# Nanobody design against a Flavobacteriaceae SmpA / OmlA family protein

Target, an SmpA / OmlA family protein (possibly a single domain of it): MKFRILTLILIILTSCINETKFDSEVWNKKGVDWQVTDFREKMVADLIKSDTLIGLNKIELFELIGKPGREFDNKLEYLVREKYEWNVDPEYIKYLWVDLDKNGIVTNCYLEKTR

Starting nanobody, numbered sequentially rather than by an antibody scheme: QVQLVESGGGVVQPGRSLRLSCAASGSVSSIAVMGWYRQAPGKQRELVASIKSKLGIKNYADSVKGRFTISRDNSKNTMYLQMNSLKPEDTAVYYCYALSRRDYDYYSSRADEYWGQGTQVTVSS

Folding the sequences together gives this model.
Amino acid sequence: MKFRILTLILIILTSCINETKFDSEVWNKKGVDWQVTDFREKMVADLIKSDTLIGLNKIELFELIGKPGREFDNKLEYLVREKYEWNVDPEYIKYLWVDLDKNGIVTNCYLEKTR
Amino acid sequence: QVQLVESGGGVVQPGRSLRLSCAASGSVSSIAVMGWYRQAPGKQRELVASIKSKLGIKNYADSVKGRFTISRDNSKNTMYLQMNSLKPEDTAVYYCYALSRRDYDYYSSRADEYWGQGTQVTVSS
Repeated sequence: MKFRILTLILIILTSCINETKFDSEVWNKKGVDWQVTDFREKMVADLIKSDTLIGLNKIELFELIGKPGREFDNKLEYLVREKYEWNVDPEYIKYLWVDLDKNGIVTNCYLEKTR
Repeated sequence: QVQLVESGGGVVQPGRSLRLSCAASGSVSSIAVMGWYRQAPGKQRELVASIKSKLGIKNYADSVKGRFTISRDNSKNTMYLQMNSLKPEDTAVYYCYALSRRDYDYYSSRADEYWGQGTQVTVSS
């Protein structure tokens, strides 16, 4: 019984190790090679579940996570990660999408993974 | 499942003050943001002030900064808008507003909008 409880605790702890707390300064570092850097990928889940983005206007949003890479139809796209395999083709690309309502207020955010 | 009830509107002279109240009920623990919007005749509804539940961060439209103050009484689940130095251009219907969380996971966070009935504020000389 004690070994099973310890095993469950270890599984929970290892799941948390790959996630970091959101830090706006780290998120906004310039000169980052996103092909080899995972800073945003490690903190994006905390950013989403902390409920920090919901309710921000564009000015507040851009202060917190910077300008988006693309914007169209009140949807903002933020590069989170480009991960490459040995053969230089991307294994995946992750984007954070931020949706604005008609008043420019964030109402949704979600992570998208592509190949 | 959030209900918002507003009070405190009225007719006042320029330079005077009003205090709006918004009582929230229902799933109040799910509220991420509360705030005030206003709509003047022939204009789009605009954000006046907001307060975020988790961090207590307040935001104001440029047109009301230094004159209006948003506050919250957590014991009564009531939000207030103190409106000082009122001007004729502040004349509008004022709406209480809330963003209430629906669900989230590692991949998404979503919210639903809730609105009060509106209260008229008229500033006339």

Every structure and binding outcome here came from prediction, not measurement.

## The binder's CDR3 and CDR1 loops

Round 1 tested S108G in CDR3. The starting design, which served as the baseline, could not be placed reliably on the target, so Ser108 had no known partner. The prediction was that S108G left binding about unchanged. The variant's placement was just as uncertain, and the mutation was not kept.

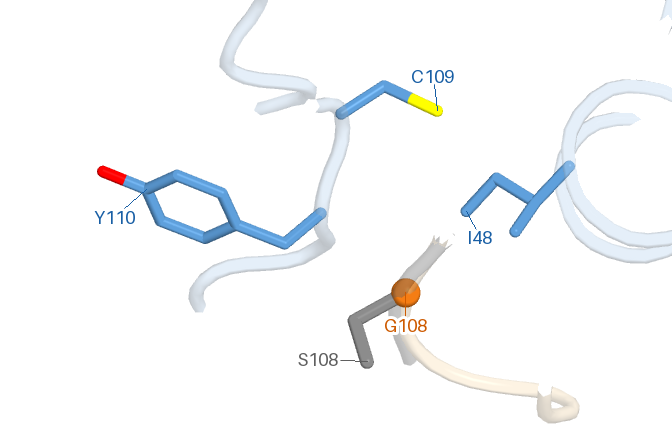
S108G near target Ile48, Cys109 and Tyr110, with the old side chain gray, the new one orange and target residues blue. The close-ups each come from a single predicted structure, whose polar contacts are dashed; the discussion ignores those that don't recur across predictions.

Round 2 made S108A/S109R, replacing adjacent CDR3 serines with no established contacts. Applied to the baseline, the pair was predicted to disfavor binding. No dependable pose emerged to show whether the lost hydroxyls or the added bulk and charge mattered.

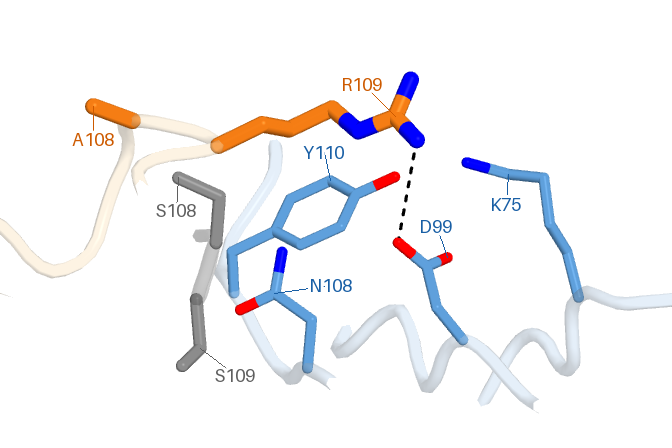
S108A/S109R, with the old binder overlaid on the new pose, near target Lys75, Asp99, Asn108 and Tyr110.

Round 3 tried D105F, trading a CDR3 carboxylate with no known partner for an aromatic ring. The model expected binding to hold roughly steady. The extra hydrophobic surface did not settle the pose, and Asp105 stayed.

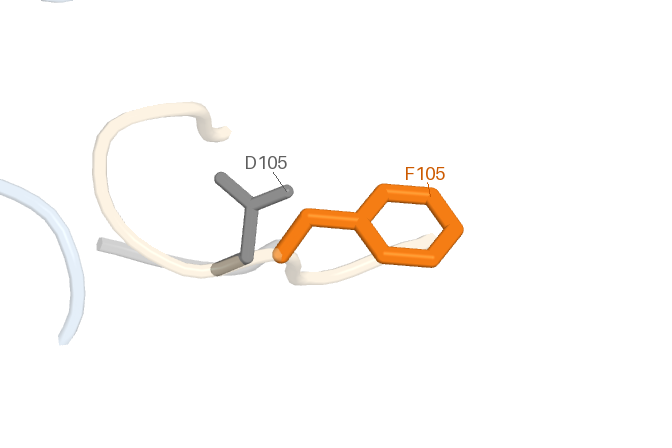
D105F, with no target residue close enough to be drawn.

Round 4 introduced Y106L/Y107A at CDR3 tyrosines whose contacts could not be assigned. With these mutations, the binder was expected to bind less tightly. Losing the rings may have removed useful packing surface, but the complex remained too uncertain to confirm that.

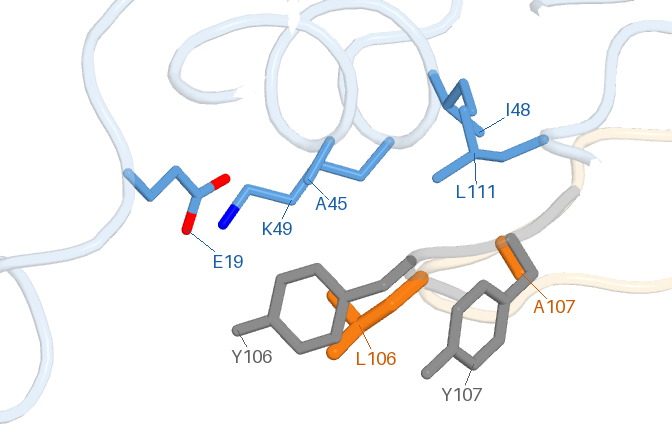
Y106L/Y107A near target Glu19, Ala45, Ile48, Lys49 and Leu111.

Round 5 changed both ends of CDR3 with L99S/E113R; neither original residue had a defined partner. Relative to the baseline, the variant reduced predicted binding. It removed a hydrophobic side chain and reversed a charge at once, with no trustworthy pose to separate the effects.

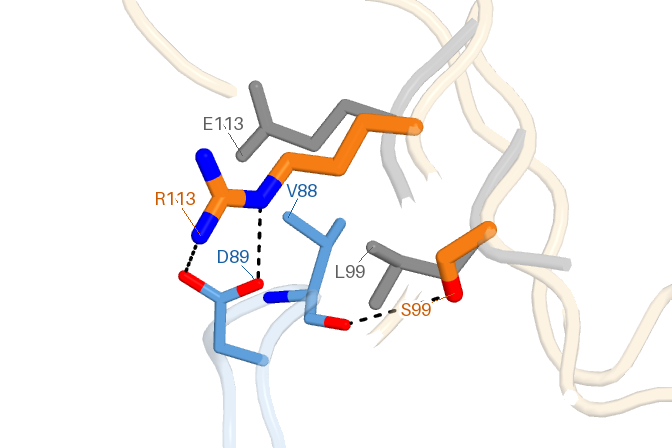
L99S/E113R, with the old binder overlaid on the new pose, near target Val88 and Asp89.

Round 6 tested L99Y, enlarging the same unplaced leucine at the base of CDR3. The prediction was that it weakened binding. The pose was still unresolved, though a tyrosine may simply have been too bulky there.

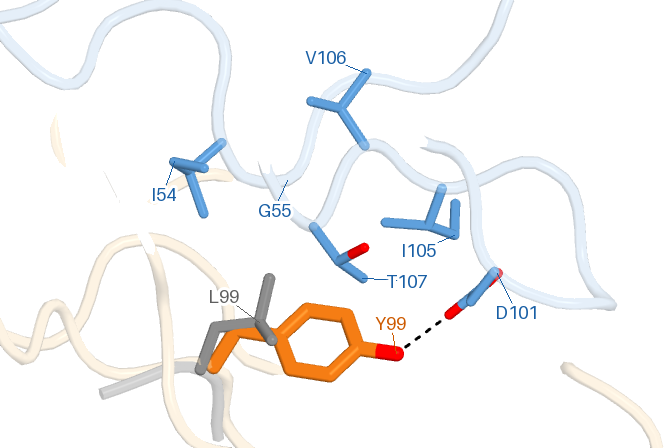
L99Y near target Ile54, Gly55, Asp101, Ile105, Val106 and Thr107.

Round 7 made A32R/A111L, enlarging alanines in CDR1 and CDR3 that had no assignable contacts. On the baseline, this was computed to disfavor binding. Crowding at either site was possible, but no reliable structure supported it.

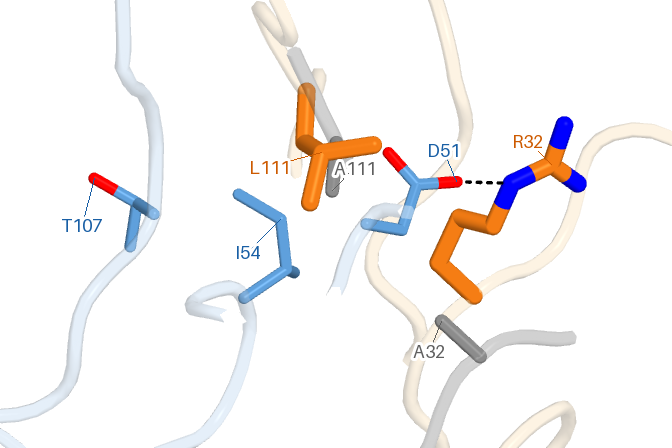
A32R/A111L near target Asp51, Ile54 and Thr107.

Round 8 took S109R alone, with the partners of binder Ser109 still unknown. The model expected binding to fall. Although the pose stayed uncertain, the arginine was unfavorable by itself and could have accounted for round 2.

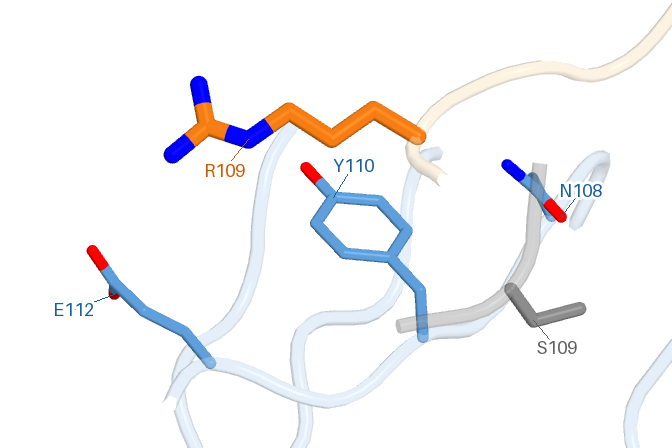
S109R, with the old binder overlaid on the new pose, near target Asn108, Tyr110 and Glu112.

Round 9 combined L99Q/Y107L, again at CDR3 residues without established contacts. The resulting binder was expected to bind less tightly, and it had no reliable placement. Serine, tyrosine and glutamine at position 99 had all appeared in poorer designs, suggesting a preference for leucine, though only tyrosine was tested alone.

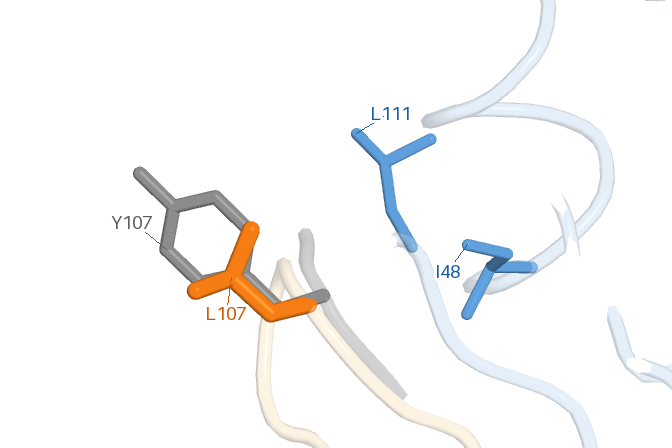
The Y107L mutation near target Ile48 and Leu111.

Round 10 paired A32Y in CDR1 with S108D in CDR3, neither site having a known partner. The computed effect was to reduce binding. Without a credible pose, the cost could not be assigned to the ring or to the new charge.

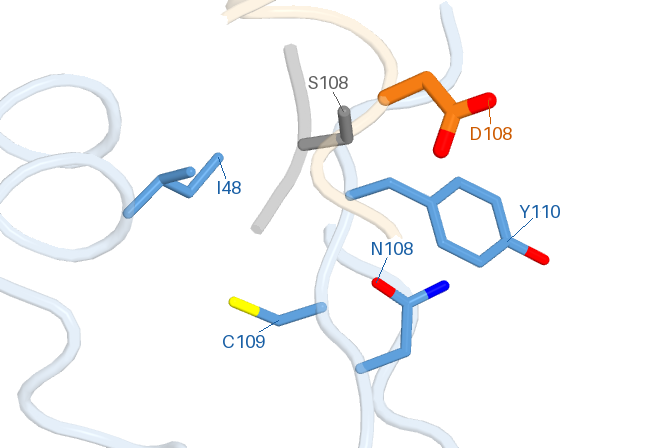
The S108D mutation near target Ile48, Asn108, Cys109 and Tyr110.

Round 11 tested A32S, adding only a hydroxyl to the unplaced CDR1 alanine. The prediction was that it weakened binding. The pose remained unsettled, but together with the arginine and tyrosine variants this hinted that position 32 suited a small, nonpolar residue.

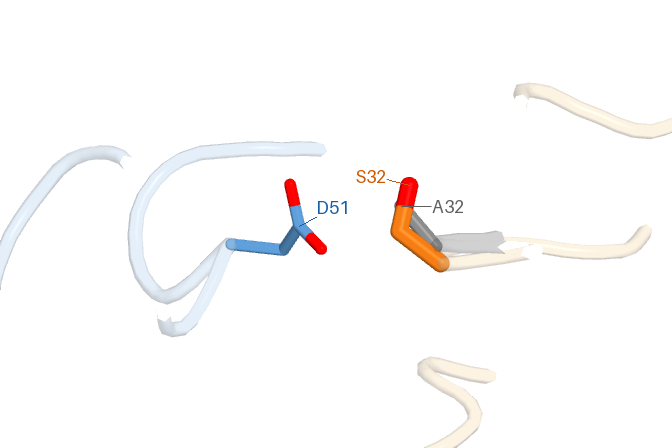
A32S, with the old binder overlaid on the new pose, near target Asp51.

## The binder's CDR2 loop

Round 12 made K52Q, replacing a CDR2 lysine with no assignable contacts by a neutral amide. Applied to the baseline, it was predicted to favor binding by a large margin. A defined pose appeared, in which Gln52 hydrogen-bonded to the backbone of target Thr52 and Ile54.

Glutamine can both donate and accept hydrogen bonds, whereas the charged end of lysine only donates and is costly to bury. That probably made the amide a better match for the exposed backbone of this target loop. The K52Q design became the baseline.

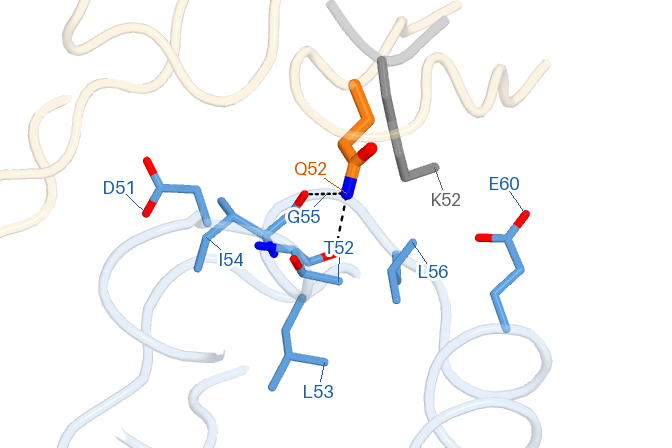
K52Q beside the target loop from Asp51 to Leu56, and Glu60.

## CDR3 and the target strand around Cys109

Round 13 tested D105T/S109T. In the baseline, binder Asp105 made no persistent contact, while binder Ser109 hydrogen-bonded to the backbone of target Cys109. The model expected binding to fall sharply.

Thr105 only grazed target Ile48. Thr109 packed against target Ile48 and Ile54 and reached Cys109 through a backbone-to-backbone hydrogen bond. Binder Ile57 gained contact with target Glu60, but binder Arg101 lost its hydrogen bond to the Cys109 backbone. The shifts suggested a less favorable seating of CDR3, which could not be traced to either mutation alone.

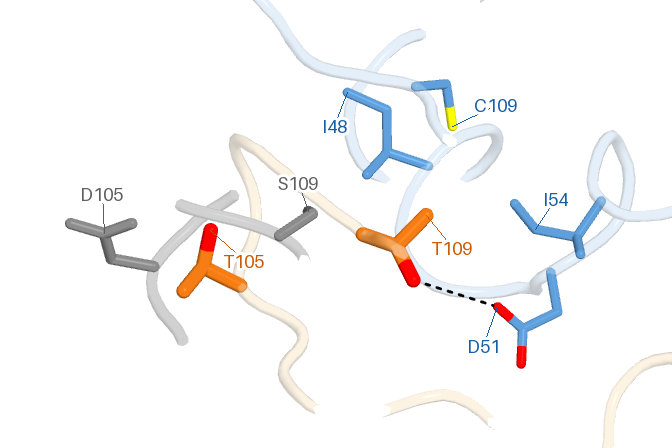
D105T/S109T, with the old binder overlaid on the new pose, near target Ile48, Asp51, Ile54 and Cys109.

Round 14 tried Y104K/S109T on the K52Q baseline. Binder Tyr104 had no lasting target contact, and Ser109 held its hydrogen bond to the target Cys109 backbone. With this pair, the binder was expected to bind more tightly, and both mutations were carried forward.

Thr109 kept that bond and added one to target Asn108, while Lys104 made no lasting contact. Elsewhere, binder Leu47, Ile57 and Asn59 gained packing against target Asn103, Glu60 and Ile105, respectively. Threonine retains serine's hydroxyl and favors extended backbones, which may have suited this strand, but Lys104 could have contributed indirectly. Since S109T featured in both rounds 13 and 14, D105T became the likelier cause of the earlier drop, perhaps through an effect on loop shape.

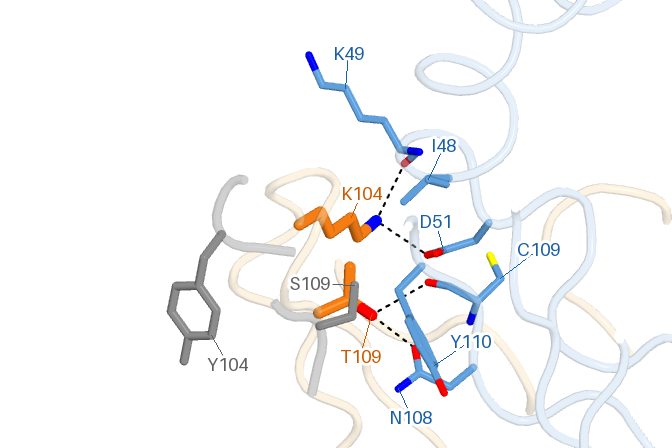
Y104K/S109T near target Ile48, Lys49, Asp51, Asn108, Cys109 and Tyr110.

Round 15 made Y106E/R110Y. Binder Tyr106 had packed against target Ala45, Lys49 and Leu111, hydrogen-bonded to Lys49 and paired its backbone with that of Leu111. Binder Arg110 had no steady partner. Relative to the baseline, the variant greatly reduced predicted binding.

Glu106 still touched Ala45 and Lys49, but lost the Lys49 hydrogen bond and all contact with Leu111. The new binder Tyr110 packed against target Asn108 and Tyr110. Other contacts shifted: binder Ala32, Val33 and Leu47 lost target Asp51, Ile54 and Asn103, while binder Val33, Tyr37 and Lys54 picked up target Gly55, Asn103 and Asp51, respectively. The likeliest reading was that the Tyr106 ring had bridged the target's helix and strand, which glutamate could not do even beside a lysine. That fitted round 4, although neither round changed Tyr106 alone.

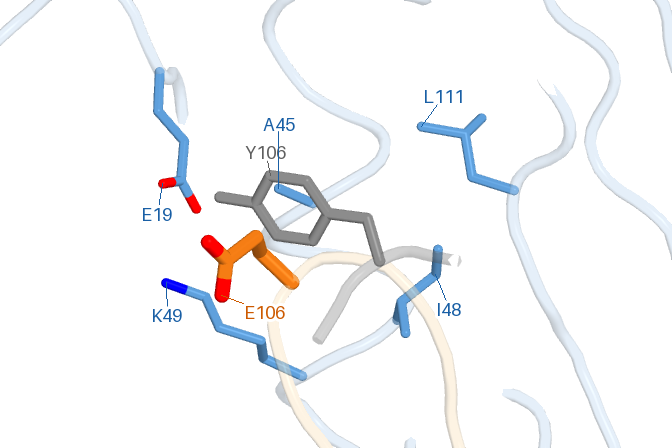
The Y106E mutation near target Glu19, Ala45, Ile48, Lys49 and Leu111.

Round 16 tested T109D, where binder Thr109 had hydrogen-bonded to target Asn108 and the Cys109 backbone. The prediction was that it weakened binding.

Asp109 bonded to Asn108 through its own backbone and packed against target Tyr110, but the Cys109 bond disappeared. Binder Arg101 also lost packing against target Asp51. A carboxylate cannot donate a hydrogen bond as a hydroxyl does, and arginine had also fared poorly here, so the position probably favored a small, neutral hydroxyl residue. Thr109 stayed.

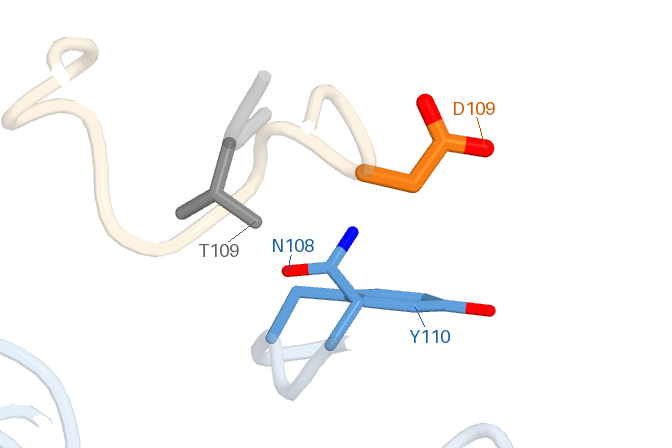
T109D, with the old binder overlaid on the new pose, near target Asn108 and Tyr110.

## The whole interface

The best design came from round 14 and carried K52Q/Y104K/S109T. Its predicted binding was far better than the start's, although the modelled interface was only moderately confident.

Final nanobody: QVQLVESGGGVVQPGRSLRLSCAASGSVSSIAVMGWYRQAPGKQRELVASIQSKLGIKNYADSVKGRFTISRDNSKNTMYLQMNSLKPEDTAVYYCYALSRRDKDYYSTRADEYWGQGTQVTVSS

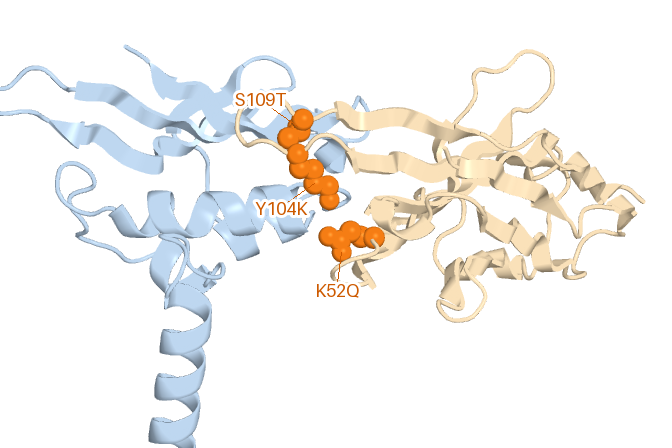
The final complex, with the target pale blue, the binder pale orange and side chains that differ from the start as orange spheres.

At the target loop from Asp51 to Asn57, the predictions favored a neutral amide at binder position 52 to bond with the backbone, the clearest single-mutation gain. Binder Ala32 and Val33 supplied compact nonpolar packing on target Ile54. Binder Arg101 formed a salt bridge with target Asp51, and binder Asn59 bonded to target Gly55 and Asn57, though neither binder position was varied.

Along the target strand from Thr107 to Lys113, the predictions favored leucine at binder position 99 against Thr107, and a small hydroxyl residue at binder position 109 for Asn108 and Cys109. They also supported, through paired mutations only, keeping binder Tyr106 between the helix and Leu111, and binder Tyr107 against target residues 111 to 113.

The predictions argued against lysine at binder position 52, charge at 109, larger or polar residues at 32, and loss of the tyrosine rings at 106 and 107. D105T also deserved caution, even though Asp105 had no steady contact with the target.